Scientist: A tryptophan sits on a strand of this target, next to the helices that make up the rest of the site. The protein is a RelE/ParE family toxin from a type II toxin-antitoxin system of a Flavobacteriales bacterium, possibly just one domain of it.

The target sequence is MAKAVRWTPQAIDSYIEVLAWLRKQWTAKEEQHFVEDVERTVRYIVKFPRGFRSAGHARLREAPIKPYNLLLYRIDPAAIVIIGLFDMRRHPKALRHLKRGWREK

The starting nanobody is QVQLVETGGGLVQAGGSLRLSCAASGRSFSLFAMAWFRQAPGTEREFVALINGYGTTDYADSVKGRFVISRDNDKNMAYLQMNSLKSEDTAIYYCGAAISSSDDPNSAEGSYAYWGQGTQVTVSS

A model of the two together, with the target as the first chain:
Amino acid sequence: MAKAVRWTPQAIDSYIEVLAWLRKQWTAKEEQHFVEDVERTVRYIVKFPRGFRSAGHARLREAPIKPYNLLLYRIDPAAIVIIGLFDMRRHPKALRHLKRGWREK
Amino acid sequence: QVQLVETGGGLVQAGGSLRLSCAASGRSFSLFAMAWFRQAPGTEREFVALINGYGTTDYADSVKGRFVISRDNDKNMAYLQMNSLKSEDTAIYYCGAAISSSDDPNSAEGSYAYWGQGTQVTVSS
């Protein structure tokens, strides 16, 4: 039985920020391709929750989305919780801060 | 950051109609599935209708054939047309938003990250 997918408000904000940046640098077509890549990646995670590398906690994982984005997610008993989406070249400090905060919980 | 504001609630006689609106602020409205839930006093919030970012709709059985959900992505609006209203439809109606999926609609309350303040609908006999 497939797990439900839930996005935190923080993850949604980060996703919208990436899309806003893509629209400024590229075209609507590239933006749509990115949305499709995110959706495909989440669908894969639902099928294979532990298929991507650990992000330093047993239930915290990171999935790459080309070219330089990471999708952070948590595996809960009944849900896949999307925690954030980050461009590693533009926001490396925000990514490290989020990972550190999670580990201390 | 998404903020949602519901309007269009009010008092209406049984058999009447109302149209609820949900105005969304922020970018990327088309990324979201939009839904209506309702809550009567002493009950839990229950699913009413949803429309995902691809236009797919789903309805609770209690409202099928009477309610129609729609959206206008250019105006950042979702709508709930409520026809043939019954006293059992009396409730506070809430608009919710969640990241959309192309596969299945999501009727689970916990999947919605943003909620409006609600609008009262009262159906008198």

How does it sit?

Colleague: Every structure and binding effect here is a computer prediction, with nothing measured. Numbering runs sequentially along each chain, without an antibody scheme. The binder's CDR3 reaches that tryptophan, target W7, while CDR1 lies along the helix carrying target I12, Y15, I16 and L19. CDR2 and CDR3 make polar contacts with target E39, and CDR3 also with target R43.

Scientist: Take F32Y/A108F in the binder. F32 in CDR1 packs against target I12 and I16, and A108 in CDR3 has no steady contact. What happens?

Colleague: Predicted affinity is far lower, and the binder has no reliable placement. A hydroxyl may be unwelcome beside those isoleucines, though the added bulk at 108 could also be responsible.

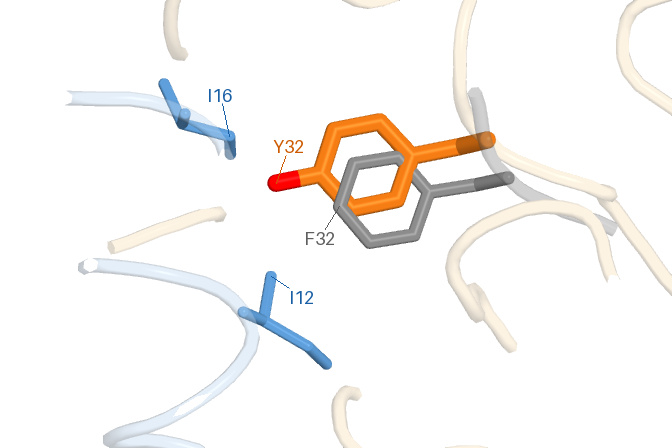
Binder edit F32Y beside target I12 and I16, with the old side chain gray, the new one orange and target residues blue. Each close-up shows one of several predicted models, with close polar atoms joined by dashes; only those that persist from model to model count as bonds in the text.

Scientist: What about S101T/S102Y/G110P in CDR3? S101 grazes target E39, S102 hydrogen-bonds to target E39 and R43, and G110 brushes target R6.

Colleague: The predicted effect is strongly negative, with no dependable pose. Tyrosine may crowd the polar contacts, or proline may force a backbone shape the loop cannot accommodate.

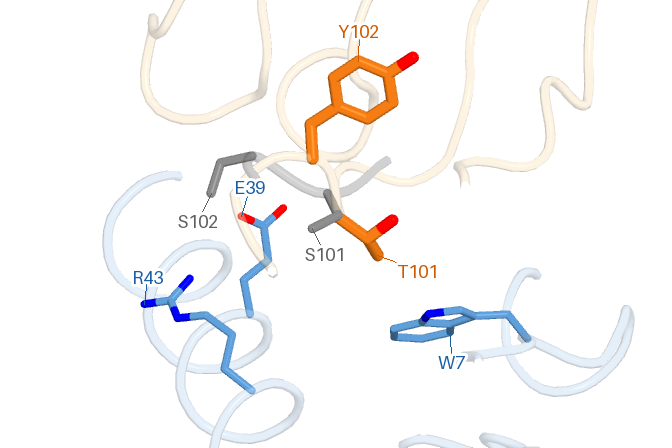
Binder edits S102Y and S101T near target W7, E39 and R43.

Scientist: In CDR1, R27 lightly touches target I16 and A20, while L31 rests on target Y15 and L19. How does R27N/L31S fare?

Colleague: It underperforms badly in silico, and its position on the target becomes uncertain. Serine is small and polar, so I suspect it leaves the greasy surface under leucine uncovered.

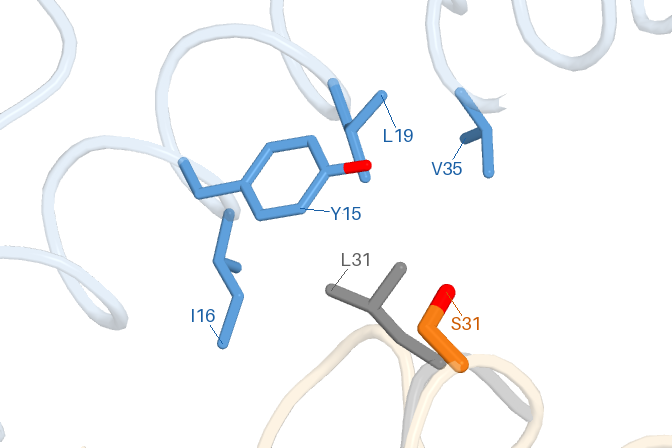
Binder edit L31S, laid onto the earlier design's pose, with target Y15, I16, L19 and V35.

Scientist: And R27G/L31Y, replacing the same residues along that target helix?

Colleague: That is computed to be highly unfavorable, without a convincing pose. Tyrosine offers plenty of nonpolar surface, so leucine's shape may matter too. Glycine at 27 could also loosen the loop.

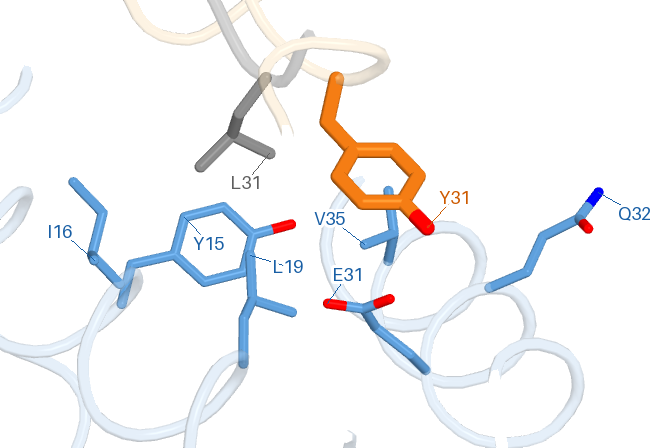
Binder edit L31Y among target Y15, I16, L19, E31, Q32 and V35.

Scientist: Consider S101A/S102K/Y114F in CDR3. The serines sit at target E39, with S102 also bonding to target R43, and Y114 packs against target I12.

Colleague: This variant outperforms the start in silico and becomes the current lead. Binder F114 covers target P9 as well as I12, and A101 still skims target E39. K102 keeps the backbone hydrogen bond to E39 but loses serine's other bonds. Broader nonpolar packing or a positive charge near the glutamate might help, although no salt bridge appears and no edit can be credited alone.

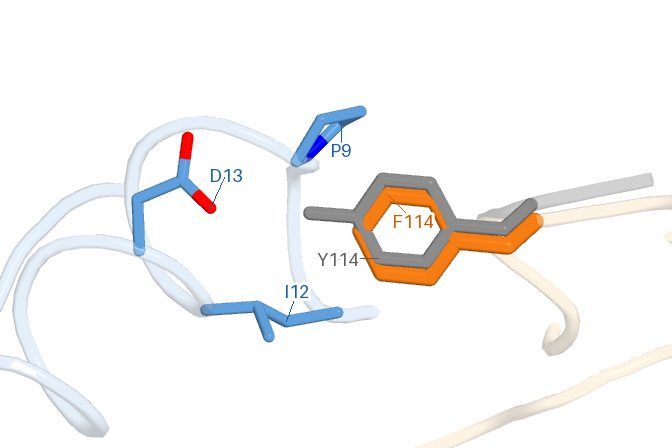
Binder edit Y114F beside target P9, I12 and D13.

Scientist: From there, what does L31Y/D104N do? L31 now contacts target Y15, L19 and V35, and D104 in CDR3 grazes target V5.

Colleague: It is predicted to destabilize the complex severely, leaving no trustworthy pose. Tyrosine at 31 has now fared poorly with different companion edits, which suggests the ring is a poor fit between those helices.

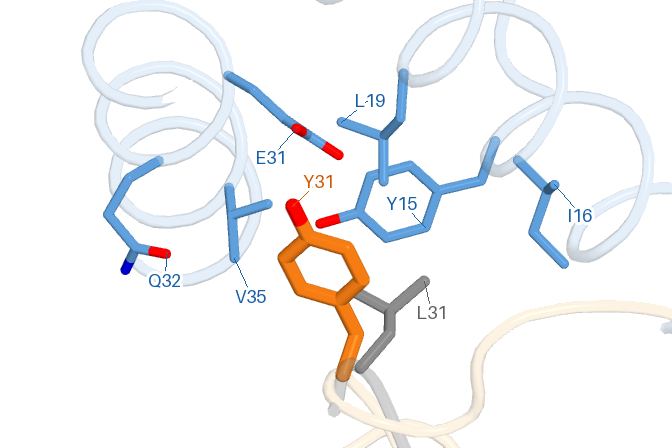
Binder edit L31Y, laid onto the earlier design's pose, with target Y15, I16, L19, E31, Q32 and V35.

Scientist: Try F32P/G110D/A113R. F32 lies on target I12 and I16, G110 brushes target R6, and A113 in CDR3 skims target W7, P9 and I12.

Colleague: Predicted affinity is much lower, and no placement is credible. Aspartate might seem a natural partner for target R6, but proline removes an aromatic contact, and arginine may be too large for alanine's space.

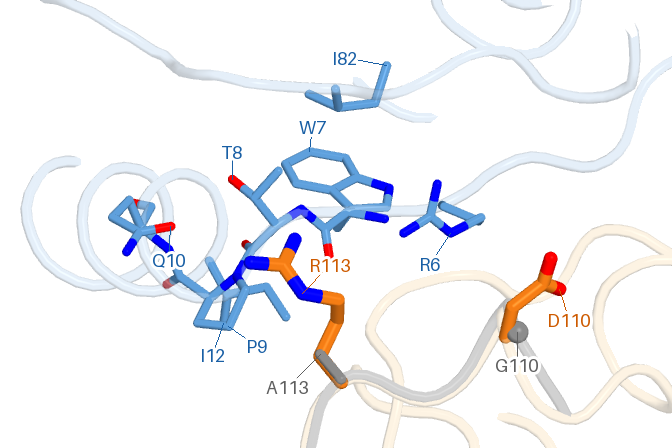
Binder edits A113R and G110D, laid onto the earlier design's pose, with target R6, W7, T8, P9, Q10, I12 and I82.

Scientist: How about D103Y/D104W/S111V in CDR3? D103 forms a salt bridge with target R43, D104 grazes target V5, and S111 lightly meets target V5 and R6.

Colleague: The predicted effect is negative. Binder W104 packs against target V5 and V42, Y103 rests on target R43, and V111 skims target A4 and V5. The salt bridge is gone, as is binder K102's backbone bond to target E39. The added packing apparently does not repay those polar losses.

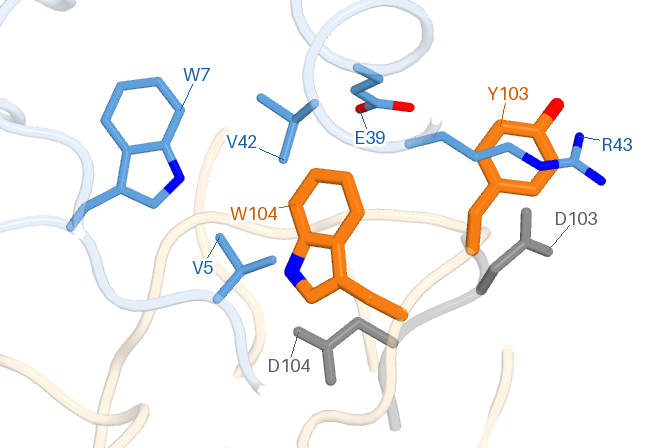
Binder edits D104W and D103Y with target V5, W7, E39, V42 and R43.

Scientist: R27Y/D104E/G110N changes residues with only glancing contacts: R27 with target I16 and A20, D104 with target V5, and G110 with target R6. What is the result?

Colleague: It underperforms the current lead in silico. Binder Y27 settles onto target I16 and N110 onto target R6, while E104 still only grazes target V5. Contact increases, so the contacts don't explain the decline.

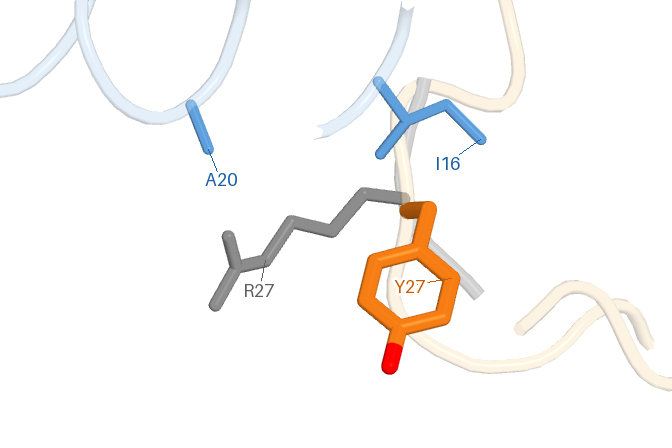
Binder edit R27Y beside target I16 and A20.

Scientist: Suppose we take L31V/Y54F/A113D. L31 sits on target Y15, L19 and V35, Y54 in CDR2 packs against and hydrogen-bonds to target E39, and A113 skims target W7, P9 and I12.

Colleague: The combination is computed to be very unfavorable, and the pose is unresolved. Each edit could contribute: valine has a shorter reach, phenylalanine lacks the bonding hydroxyl, and aspartate puts charge against nonpolar residues.

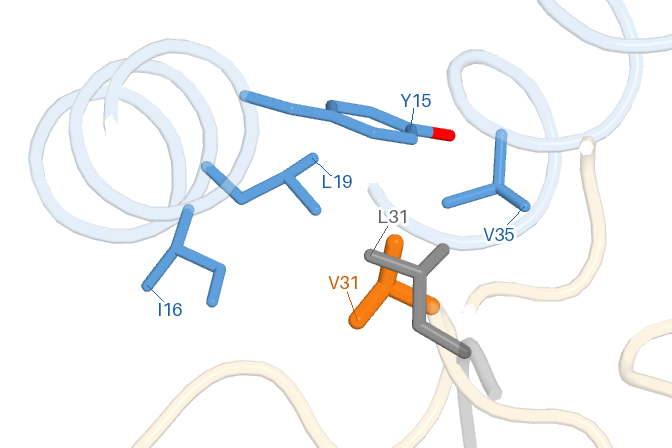
Binder edit L31V with target Y15, I16, L19 and V35.

Scientist: What of S28R/F114Y? S28 in CDR1 just reaches target I16 and L19, and F114 packs against target P9 and I12.

Colleague: The pair is predicted to stabilize the complex, so this is now the current lead. Binder R28 lies across target I16 and L19, hydrogen-bonds to the L19 backbone and forms a salt bridge with target E31. Binder Y114 keeps phenylalanine's contacts, so arginine is the likelier contributor, its long chain supplying packing and its tip polar bonds. The gain comes despite the like charge of nearby target R23 and the loss of binder K102's backbone bond to target E39.

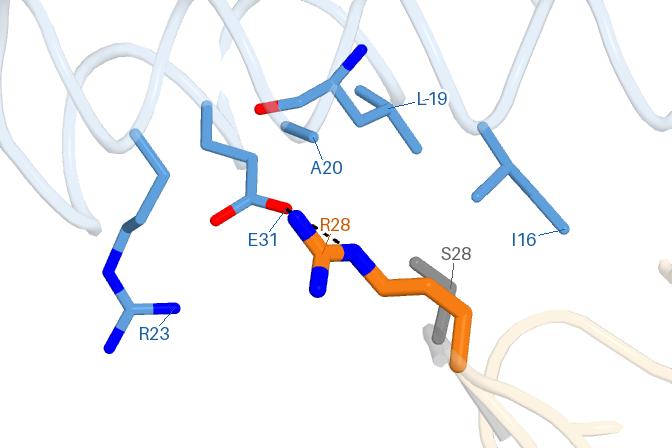
Binder edit S28R with target I16, L19, A20, R23 and E31.

Scientist: Now I99F/G110R in CDR3. I99 nestles against target W7, I12 and Y15, and G110 brushes target R6.

Colleague: That underperforms by a wide margin in silico, with no settled placement. A rigid ring may not fit where isoleucine does, and the new arginine could repel target R6.

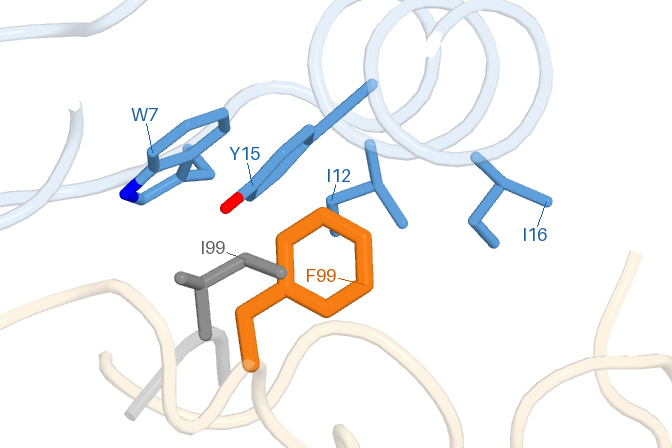
Binder edit I99F with target W7, I12, Y15 and I16.

Scientist: Where does F32L/K102N/G110Y land? F32 covers target I12 and I16, while K102 and G110 make faint contact with target E39 and R6, respectively.

Colleague: Its predicted effect is sharply negative, and no reliable pose emerges. Leucine keeps the hydrophobic character but may not replace a flat ring. Tyrosine in place of glycine is another suspect.

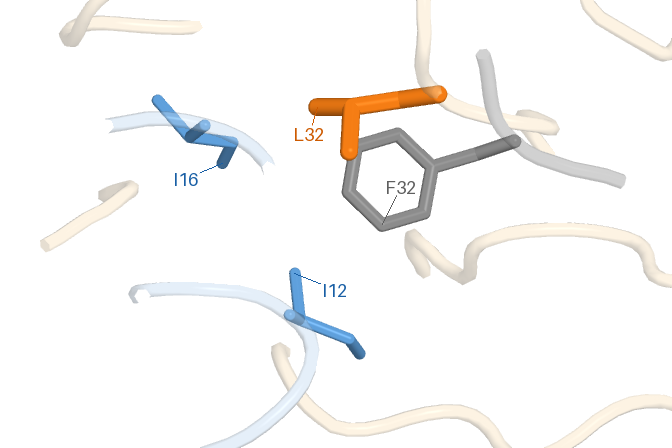
Binder edit F32L beside target I12 and I16.

Scientist: And F32G/Y54F/S100D? F32 has that same isoleucine contact, Y54 bonds to target E39, and S100 in CDR3 grazes E39 too.

Colleague: Predicted affinity is far lower, with the binder's position in doubt. Glycine probably leaves a gap over the isoleucines, while the target glutamate loses a hydrogen-bond donor and gains a negative neighbor.

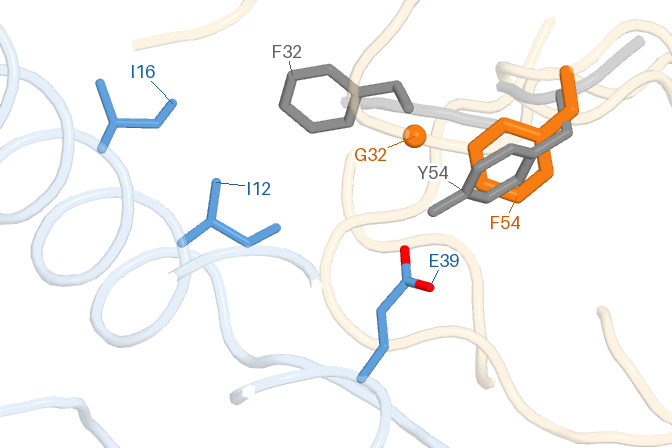
Binder edits Y54F and F32G, laid onto the earlier design's pose, with target I12, I16 and E39.

Scientist: F32W/G110W puts tryptophan both where F32 meets target I12 and I16 and where G110 brushes target R6. How does that go?

Colleague: It is predicted to destabilize the complex greatly, and no pose is convincing. Larger and smaller replacements for F32 have all accompanied steep losses, suggesting a close fit, though none was made alone.

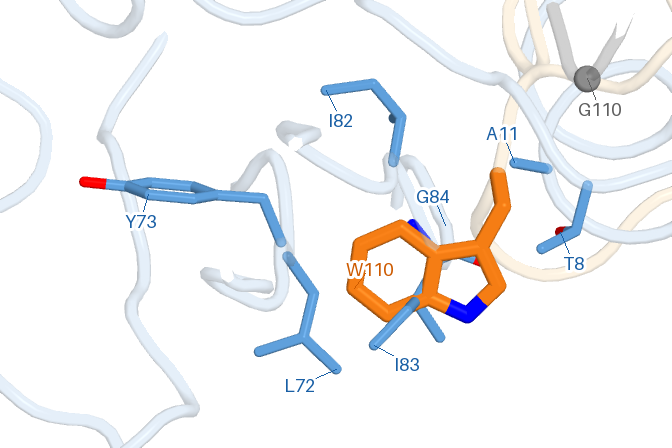
Binder edit G110W, laid onto the earlier design's pose, with target T8, A11, L72, Y73, I82, I83 and G84.

Scientist: What happens with I99F/S111E? I99 contacts target W7, I12 and Y15, and in the current lead S111 hydrogen-bonds to the backbone of target V5.

Colleague: This is computed to be strongly unfavorable, again without a dependable placement. I99F recurs with a different partner, strengthening the suspicion that the ring crowds this spot. Glutamate could also disrupt serine's short-range bond.

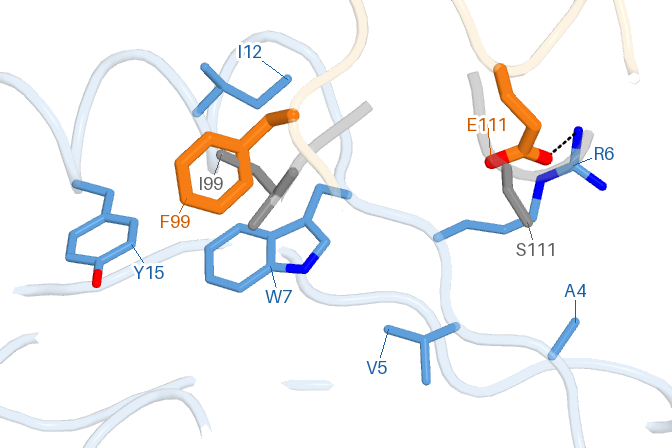
Binder edits I99F and S111E with target A4, V5, R6, W7, I12 and Y15.

Scientist: Consider S100R/A113S. S100 grazes target E39, and A113 now packs against target P9.

Colleague: Predicted affinity is about unchanged, and the current lead stays. Binder S113 trades the P9 packing for a hydrogen bond to the backbone of target W7. R100 still only skims target E39, and binder F32 loses its packing on target I16. The gains and losses may simply cancel.

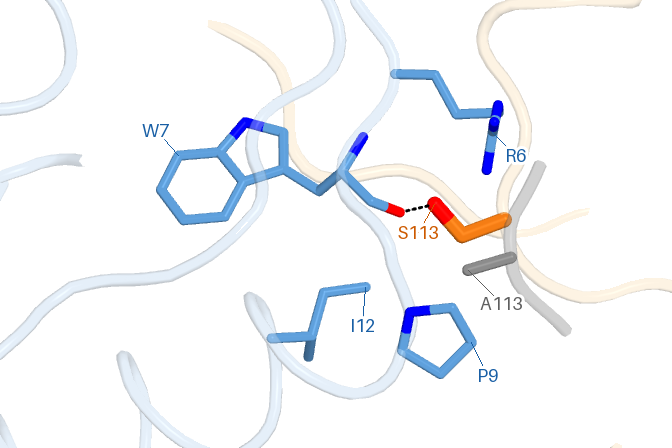
Binder edit A113S with target R6, W7, P9 and I12.

Scientist: How about R28S/K102S/S107T? R28 engages target I16, L19 and E31, K102 grazes target E39, and S107 in CDR3 has no steady contact.

Colleague: The variant underperforms in silico. Binder S102 regains hydrogen bonds to target E39, but S28 only brushes target I16 and L19, and T107 remains out of steady contact. Binder S111 loses its bond to target V5, while D103 packs on target R43 and approaches the like-charged E39. Losing arginine's contacts is a plausible cause, though it isn't isolated.

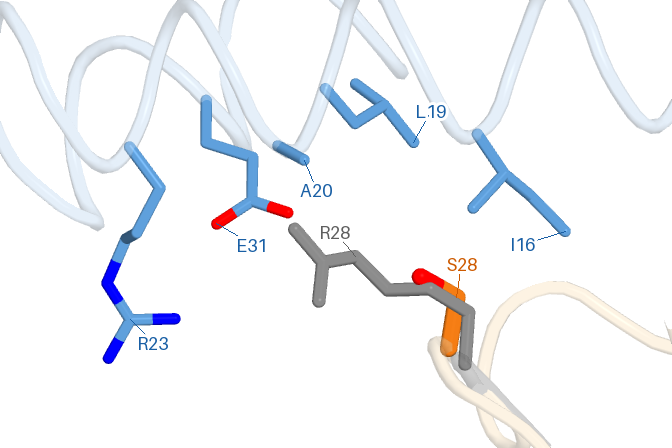
Binder edit R28S with target I16, L19, A20, R23 and E31.

Scientist: Which design comes out best overall?

Colleague: The one carrying S28R/S101A/S102K, with position 114 back at tyrosine. It far outperforms the start in silico, and its modelled interface is well defined.

Its sequence is QVQLVETGGGLVQAGGSLRLSCAASGRRFSLFAMAWFRQAPGTEREFVALINGYGTTDYADSVKGRFVISRDNDKNMAYLQMNSLKSEDTAIYYCGAAISAKDDPNSAEGSYAYWGQGTQVTVSS

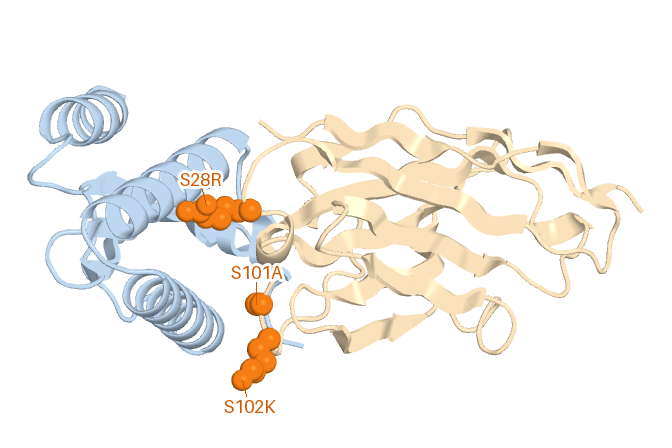
The whole final complex, with the target pale blue, the binder pale orange and side chains that differ from the start as orange spheres.

Scientist: So what does this target want from a binder?

Colleague: The predictions favor well-fitted hydrophobic side chains over its nonpolar patch: binder L31 on target Y15, L19 and V35, F32 on target I12 and I16, and I99 on target W7, I12 and Y15. An aromatic ring at binder 114, either tyrosine or phenylalanine, covers target P9 and I12, with a small alanine or serine beside it at 113.

Around that patch, they favor binder R28 reaching across target L19 to E31, Y54 offering its hydroxyl to target E39, and S111 bonding to the backbone of target V5.

They argue against resizing binder 31, 32 or 99, placing charge at 113, or replacing G110, where every variant lost ground. Because the edits came in groups, these preferences are inferences, and extra contact alone does not guarantee higher predicted affinity.